Client: What chemical problem does this site pose?

Consultant: The target, a DUF1508 domain-containing protein, presents a helical surface bordered by strands and loops, with greasy and polar groups close together. A nanobody has to cover the former without stranding the latter away from water. All structures and outcomes here are computer predictions, unconfirmed by experiment.

Client: The target sequence is: MIDYDSSPARYRGTIEVYAERPRVSDWNPPLPFEWRWRCKSRNGQILASGEGYRRKAGALNAIDAMFGSRPFYEYNDCHVVPWRLVIVDRHHDTTTGAVY

The starting nanobody, numbered sequentially along its chain, is: QVQLQESGGGLVQPGGSLRLSCAASGSISSMEFMGWYRQTPGNQRELVATILSDGNTVYADSLKGRFTISRENAENTVYLQMNSLKPEDTAIYYCKYVEQKSEGEFDSYWGQGTQVTVSS

Predicted structure:
Amino acid sequence: MIDYDSSPARYRGTIEVYAERPRVSDWNPPLPFEWRWRCKSRNGQILASGEGYRRKAGALNAIDAMFGSRPFYEYNDCHVVPWRLVIVDRHHDTTTGAVY
Amino acid sequence: QVQLQESGGGLVQPGGSLRLSCAASGSISSMEFMGWYRQTPGNQRELVATILSDGNTVYADSLKGRFTISRENAENTVYLQMNSLKPEDTAIYYCKYVEQKSEGEFDSYWGQGTQVTVSS
């Protein structure tokens, strides 16, 4: 579950979501703008990444499927350490959240 | 539809080792990742380890160095090697398989779980 309003005390690492235009290839005209993500450890080491998402929602759905766990314990006494979520658009505006 | 078959759980002494396996079968298409989650009573399922289609892995920080996820070549079978087991590793271990159904849409499949008990 992605939560844009929480202020957790700590994070497991950071998941960055960003938009990028793919490199031009010999086979096709330039591909349209796509969304990508990368998962970083607390020390900034890249742990995993995804690419080729036409829409921001597609990248976020993949992240929630892969890293989300909150639906199992919404009302239980569980301590979930979330991933920090950072979404950067083409204008360098950021949206922050947490992936539980 | 995808079916998951887990095996390899059981009872071990502290300091011992187990190897879990999970085989995915059925309508296998575009795997995004497979992995292992664990759950104790009254707690959420927590990530243990995942391996992505490109071979990259993600581990829970607390398990780093003791557990290793691996994937059989060109197969939809993953293994979790668990070494130096501690009583706090006692849990039901679930396999998860995630595939892309269509652009930006993903389906998740869970195994039935296999019990791991670490007790002196």
């Amino acid at each position: 579950m992605i939560d844009y309003d929480s202020s957790p005390a700590r994070y497991r690492g950071t998941i960055e979501v960003y938009a990028e235009r793919p490199r031009v290839s010999d086979w096709n005209p330039p591909l349209p703008f796509e969304w990508r993500w990368r998962c970083k450890s607390r020390n900034g080491q890249i742990l995993a990444s995804g690419e080729g998402y036409r829409r921001k929602a597609g990248a976020l759905n993949a992240i929630d499927a892969m890293f989300g766990s909150r639906p199992f314990y919404e009302y239980n006494d569980c301590h979930v350490v979330p991933w920090r979520l950072v979404i950067v658009d083409r204008h360098h505006d950021t949206t922050t959240g947490a992936v539980y | 539809q995808v079916q998951l078959q887990e095996s390899g759980g059981g009872l071990v002494q502290p300091g011992g080792s187990l190897r879990l396996s999970c085989a995915a079968s059925g309508s296998i298409s575009s795997m995004e990742f497979m992995g292992w989650y664990r759950q104790t009573p009254g707690n959420q399922r927590e990530l243990v380890a995942t391996i992505l289609s490109d071979g990259n892995t993600v581990y829970a920080d607390s398990l780093k160095g003791r557990f290793t996820i691996s994937r059989e070549n060109a197969e939809n079978t993953v293994y979790l090697q668990m070494n130096s087991l501690k009583p706090e590793d006692t849990a039901i271990y679930y396999c998860k398989y995630v595939e892309q159904k269509s652009e930006g849409e993903f389906d998740s499949y869970w195994g039935q779980g296999t019990q791991v008990t670490v007790s002196s």

The first round swaps F33→R in the nanobody's CDR1, plus G104→E, F106→S and S108→T in CDR3. What happens?

Consultant: F33 rests on target A65 and M66, G104's backbone hydrogen-bonds to N61, F106 lies against N61 and A62, and S108 grazes A65. Predicted binding is weaker, with no reliable pose. Replacing two aromatic rings with polar groups may sacrifice packing, but no single swap can be blamed.

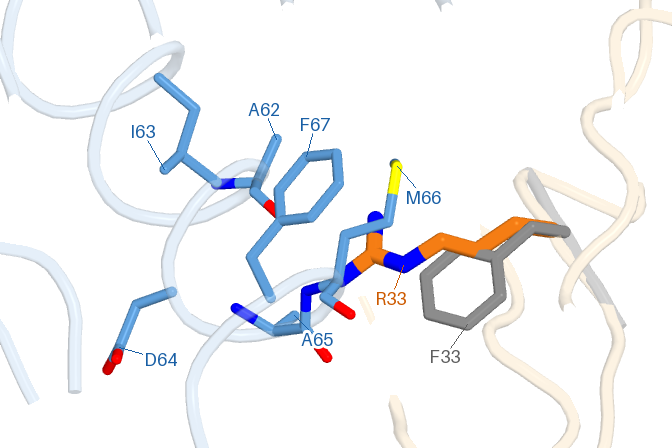
F33→R overlaid on the earlier pose near target A62 through F67, with the old side chain gray, the new one orange and the target blue. These views use one predicted model apiece and draw its polar contacts as dashes; a bond that most other predictions lack is treated as absent in the text.

Client: What about L52→I, N56→Y and T57→W in CDR2, with E103→Y in CDR3?

Consultant: L52 contacts target M66, N56 and T57 skim target A48 and L47, and E103 forms a salt bridge with R54. This is a poorer predicted binder, and its placement is uncertain. The added bulk or the missing acid could be responsible.

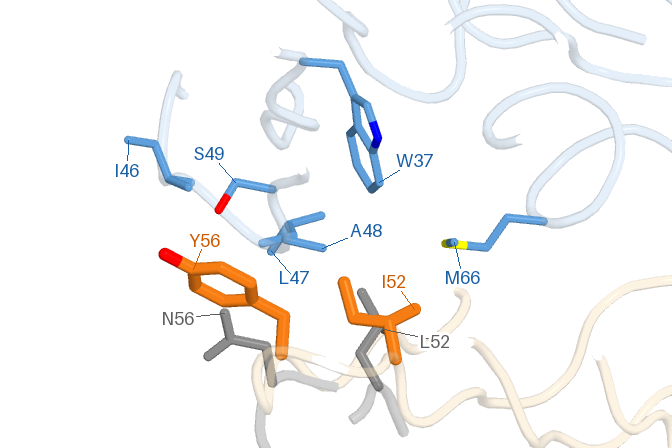
L52→I and N56→Y overlaid on the earlier pose, near target W37, L47, A48 and M66.

Client: And F33→Y alone?

Consultant: That adds just a hydroxyl to the ring touching target A65 and M66. It is predicted to diminish binding, leaving no trustworthy pose. A hydroxyl may be costly to bury against those nonpolar side chains.

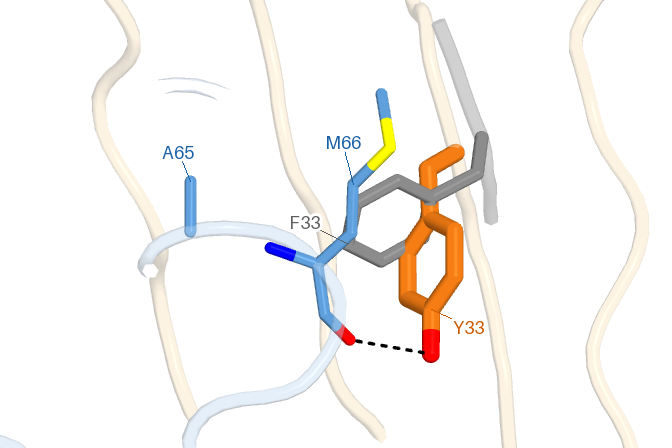
F33→Y beside target A65 and M66.

Client: Next door is E32→N.

Consultant: E32 only brushes target Y53. The swap is predicted to be damaging, and the docking becomes doubtful. So faint a contact doesn't explain the result.

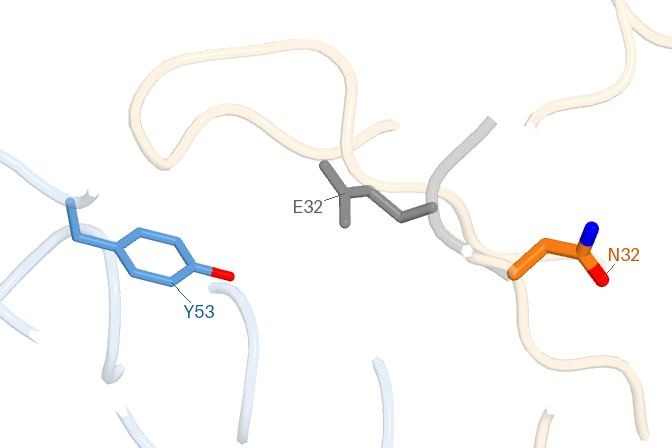
E32→N beside target Y53.

Client: How does F33→S with E103→A fare?

Consultant: These positions supply the packing on target A65 and M66 and the salt bridge to R54. Predicted binding weakens, without a dependable pose. Both side chains shrink, so either interaction could be missed.

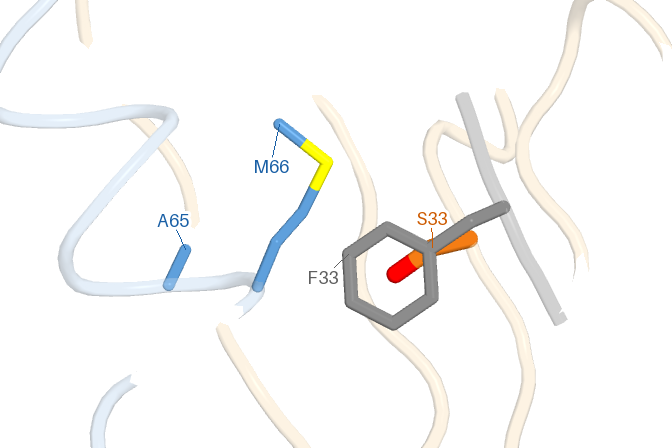
F33→S beside target A65 and M66.

Client: Suppose only E103→S changes.

Consultant: E103 is the acid paired with target R54. Its replacement is predicted to diminish binding, and no convincing pose emerges. Serine cannot form a salt bridge, which suggests the starting design relies on that pairing.

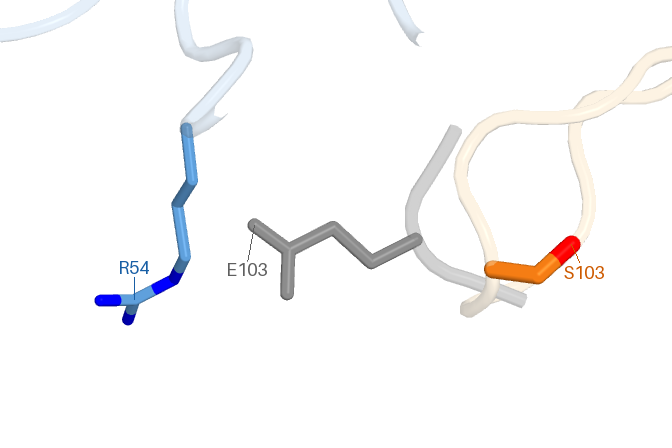
E103→S overlaid on the earlier pose, near target R54.

Client: What does G104→S do?

Consultant: The glycine meets the target through a backbone hydrogen bond to N61. The swap is predicted to boost binding greatly, making this the current lead. Serine keeps that bond and adds contact with target A57. Elsewhere, binder E32 settles against target Y53 and binder V58 against M66, although binder D54 approaches the like-charged target E51. Glycine is very flexible, so serine may steady the loop while filling a little space.

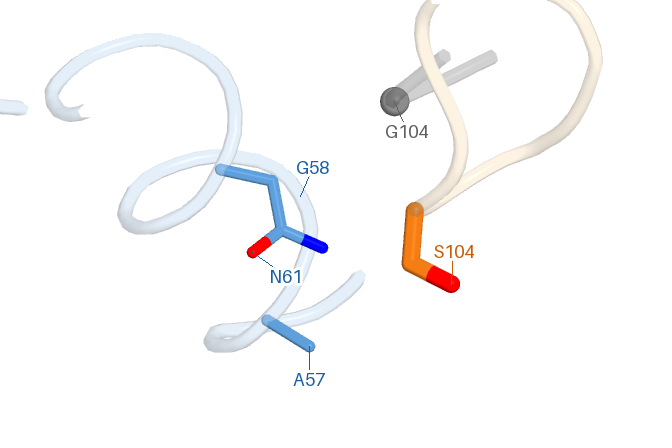
G104→S beside target A57, G58 and N61.

Client: On that lead, what about K101→E and S108→W in CDR3?

Consultant: K101 has no lasting target contact, and S108 hardly reaches A65. The result is a much poorer predicted binder. E101 still finds no steady partner. W108 presses on target A65 and binder Q44 bonds to the V81 backbone, but binder E32 loses its hold on Y53. The large ring may nudge the nanobody out of position.

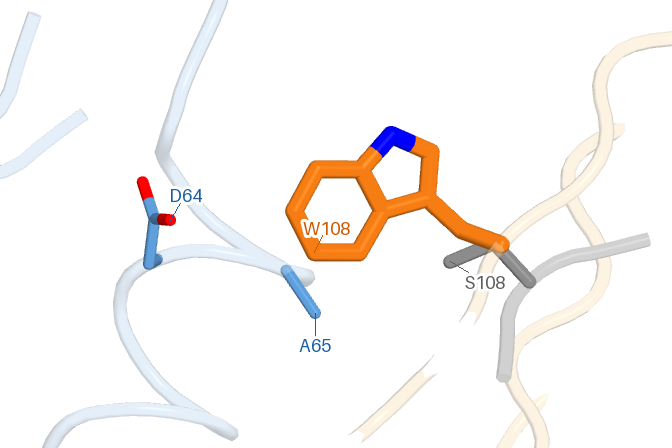
S108→W beside target D64 and A65.

Client: And S104→D?

Consultant: S104 touches target A57 and bonds through its backbone to N61. Predicted binding is weaker. Aspartate keeps both contacts, adding a salt bridge to target R55 and a hydrogen bond to the G58 backbone. However, the binder's E32 and V58 lose their packing on Y53 and M66. The local gains may come at the expense of the wider fit.

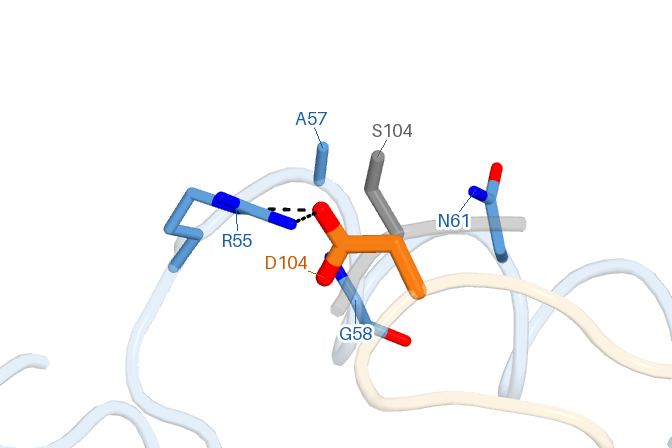
S104→D beside target R55, A57, G58 and N61.

Client: What if S108→W comes by itself?

Consultant: S108 again starts with only a glancing contact on target A65. The swap is predicted to be severely damaging, so the tryptophan needs no help from K101→E. It leans on A65 while binder E32 and V58 lose their packing on Y53 and M66, suggesting too much bulk at this spot.

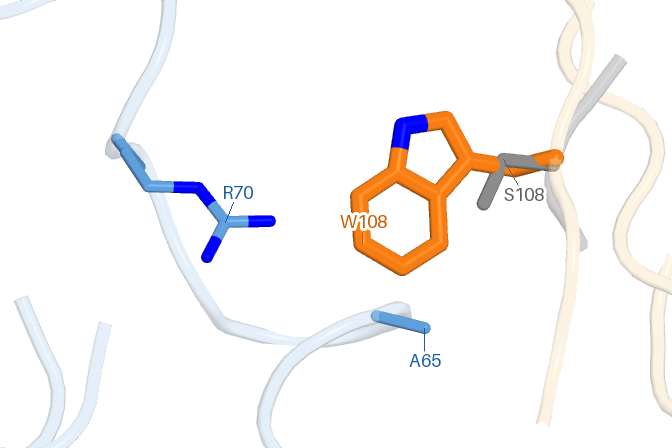
S108→W beside target A65 and R70.

Client: How about F33→L together with L52→F?

Consultant: F33 covers target A65 and M66, and L52 also meets M66. Predicted binding is far stronger, and this becomes the current lead. L33 retains both contacts, while F52 reaches A62 as well as M66. The pose shifts: in the framework, binder Q44 engages target V81, and binder R45 trades F72 for a backbone hydrogen bond to R12. Binder E32 leaves Y53. Relocating the ring may improve the fit around the methionine, though the credit belongs to the pair.

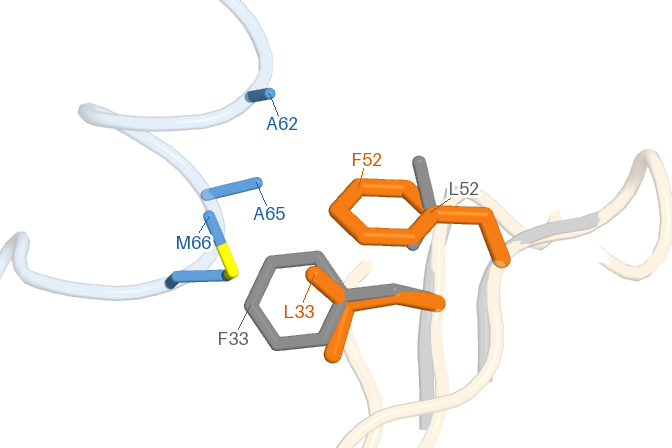
L52→F and F33→L, with the old binder overlaid on the new pose, near target A62, A65 and M66.

Client: From there, F52→Y?

Consultant: F52 sits against target A62 and M66. Tyrosine is predicted to diminish binding sharply, with no credible pose. As at position 33, a hydroxyl seems ill suited to this greasy patch.

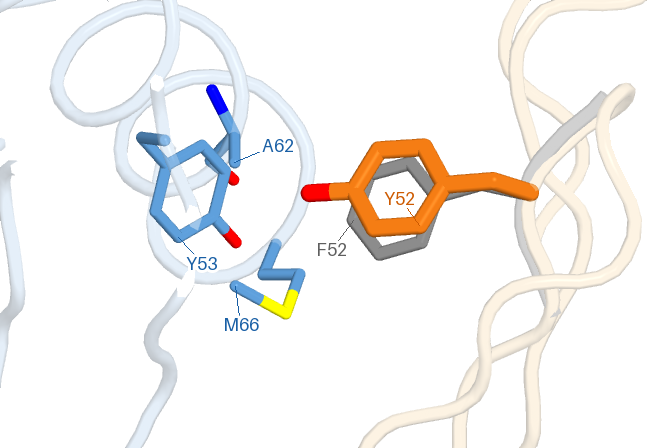
F52→Y overlaid on the earlier pose, near target Y53, A62 and M66.

Client: What about L33→Y with S108→A?

Consultant: L33 contacts target A65 and M66, and S108 now hydrogen-bonds to the R70 backbone. This is a far poorer predicted binder, whose position is unresolved. Tyrosine at 33 is the likelier cause, given its earlier effect alone, but alanine also gives up a bonding group.

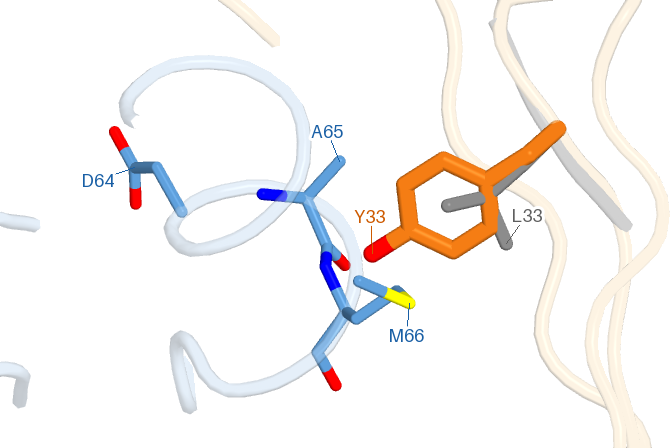
L33→Y overlaid on the earlier pose, near target D64, A65 and M66.

Client: And E103→L?

Consultant: In the current lead, E103 merely grazes target N61. The swap is predicted to be tolerated, with essentially no change, and the lead stands. Leucine makes no persistent contact. The R54 salt bridge is already absent, which probably explains why the acid is now dispensable.

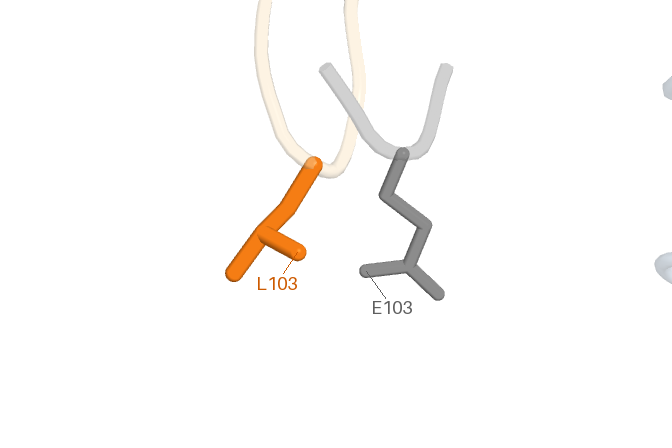
E103→L, with no target residue close enough to be drawn.

Client: This round combines E32→Y, T50→V in CDR2, F106→V and S108→A.

Consultant: E32 skims target A65, T50 touches M66, F106 lies on N61 and D64, and S108 bonds to the R70 backbone. The set is predicted to be advantageous and becomes the current lead. Y32 spreads over target N61, A62 and A65, hydrogen-bonding to N61 and the A62 backbone. V50 stays on M66, and binder L47 joins it. V106 contacts D64 and A65 and bonds through its backbone to R70, which A108 only brushes. Binder Q100 also bonds to N61. This tyrosine has polar partners, and valine at 50 removes a hydroxyl beside the methionine. Both plausibly help, but neither is tested alone.

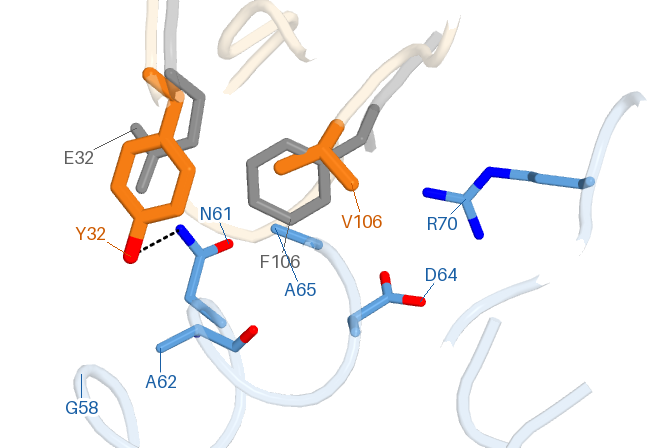
F106→V and E32→Y near target N61, A62, D64, A65 and R70.

Client: What follows from L33→W with K96→Y, E103→T and E105→Y in CDR3?

Consultant: L33 rests on target A65, and K96 hydrogen-bonds to the A65 and G68 backbones. E103 and E105 lightly touch N61, with E105 also near R70. Predicted binding is much weaker, and the pose cannot be trusted. Crowding around A65 or losing the lysine's bonds could account for it.

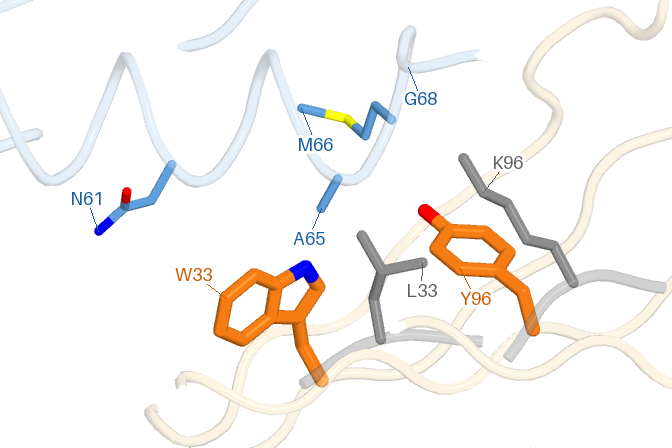
L33→W and K96→Y near target N61, A65, M66 and G68.

Client: And Y59→N in CDR2, with S104→Y, E105→R and V106→T?

Consultant: Y59 skims target L47 and A48, S104 and E105 now barely reach N61, and V106 contacts D64, A65 and R70. Predicted binding is about the same, so the lead is kept. N59 and R105 remain marginal. Y104 lies along target R55, A57 and N61, hydrogen-bonding to R55, and binder E103 pairs with R55 too. T106 keeps the backbone bond to R70 but loses the packing. Gains and losses may cancel.

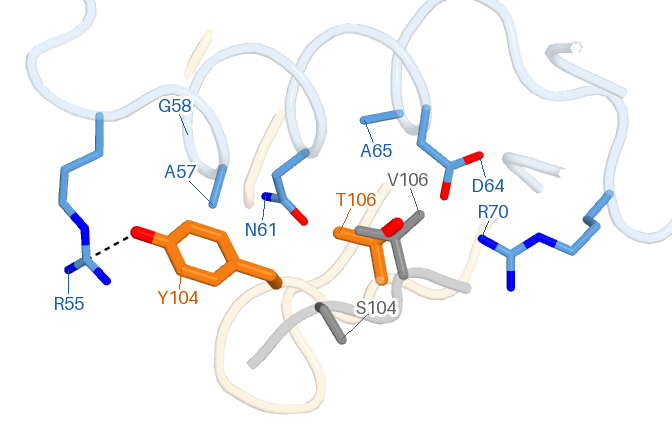
V106→T and S104→Y near target R55, A57, N61, D64, A65 and R70.

Client: What about L33→M with K96→M?

Consultant: L33 touches target A65, while K96 bonds to the A65 and G68 backbones. The pair is predicted to diminish binding. M33 contacts A65 and M66, but M96 only grazes A65 and R70. Binder Y32 loses its bond to N61, and binder Q44 moves from V81 to R12. Methionine cannot donate the lysine's hydrogen bonds to backbone carbonyls, the likeliest cost, though the swaps aren't separated.

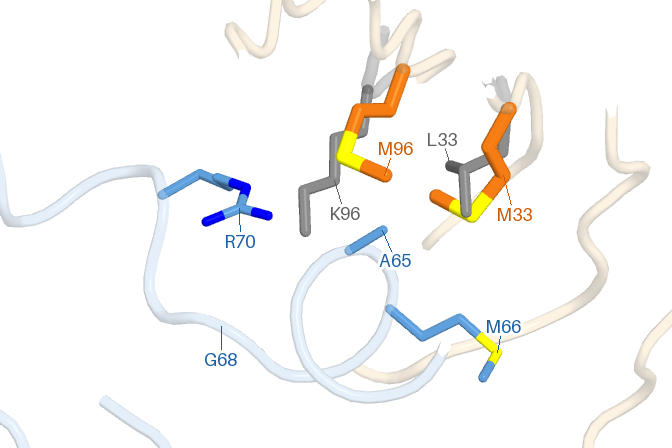
L33→M and K96→M near target A65, M66, G68 and R70.

Client: Which design comes out best overall?

Consultant: The one carrying G104→S, F33→L, L52→F, E32→Y, T50→V, F106→V and S108→A. It is a far better predicted binder than the start, with a confidently modelled interface.

Its sequence is: QVQLQESGGGLVQPGGSLRLSCAASGSISSMYLMGWYRQTPGNQRELVAVIFSDGNTVYADSLKGRFTISRENAENTVYLQMNSLKPEDTAIYYCKYVEQKSESEVDAYWGQGTQVTVSS

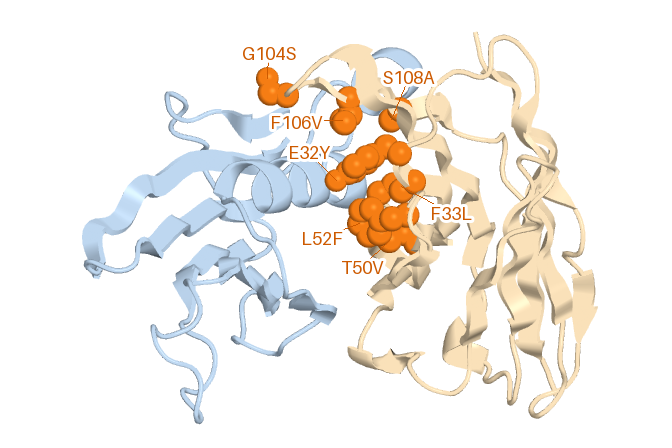
The whole final complex, with the target pale blue, the binder pale orange and side chains that differ from the start as orange spheres.

Client: So what does this target want from a binder?

Consultant: The predictions favor a nonpolar cover over target A62, A65 and M66. Binder L47, V50, F52 and V58 surround the methionine, while L33, V98 and V106 lie on A65. Polar groups suit places where they find partners: binder Y32 and Q100 at target N61, and binder Y37, K96 and Q44 at the backbones of M66, A65 and G68, and V81, respectively.

At binder position 104, serine is favored over glycine or aspartate, though tyrosine is tolerated in a later combination. Position 108 does best small, and the acid at 103 seems to matter only while it pairs with target R54. The predictions argue against tyrosine at 33 or 52, tryptophan at 108 and, less certainly, giving up K96. Extra contacts from one side chain appear to be a poor trade when they loosen the fit elsewhere.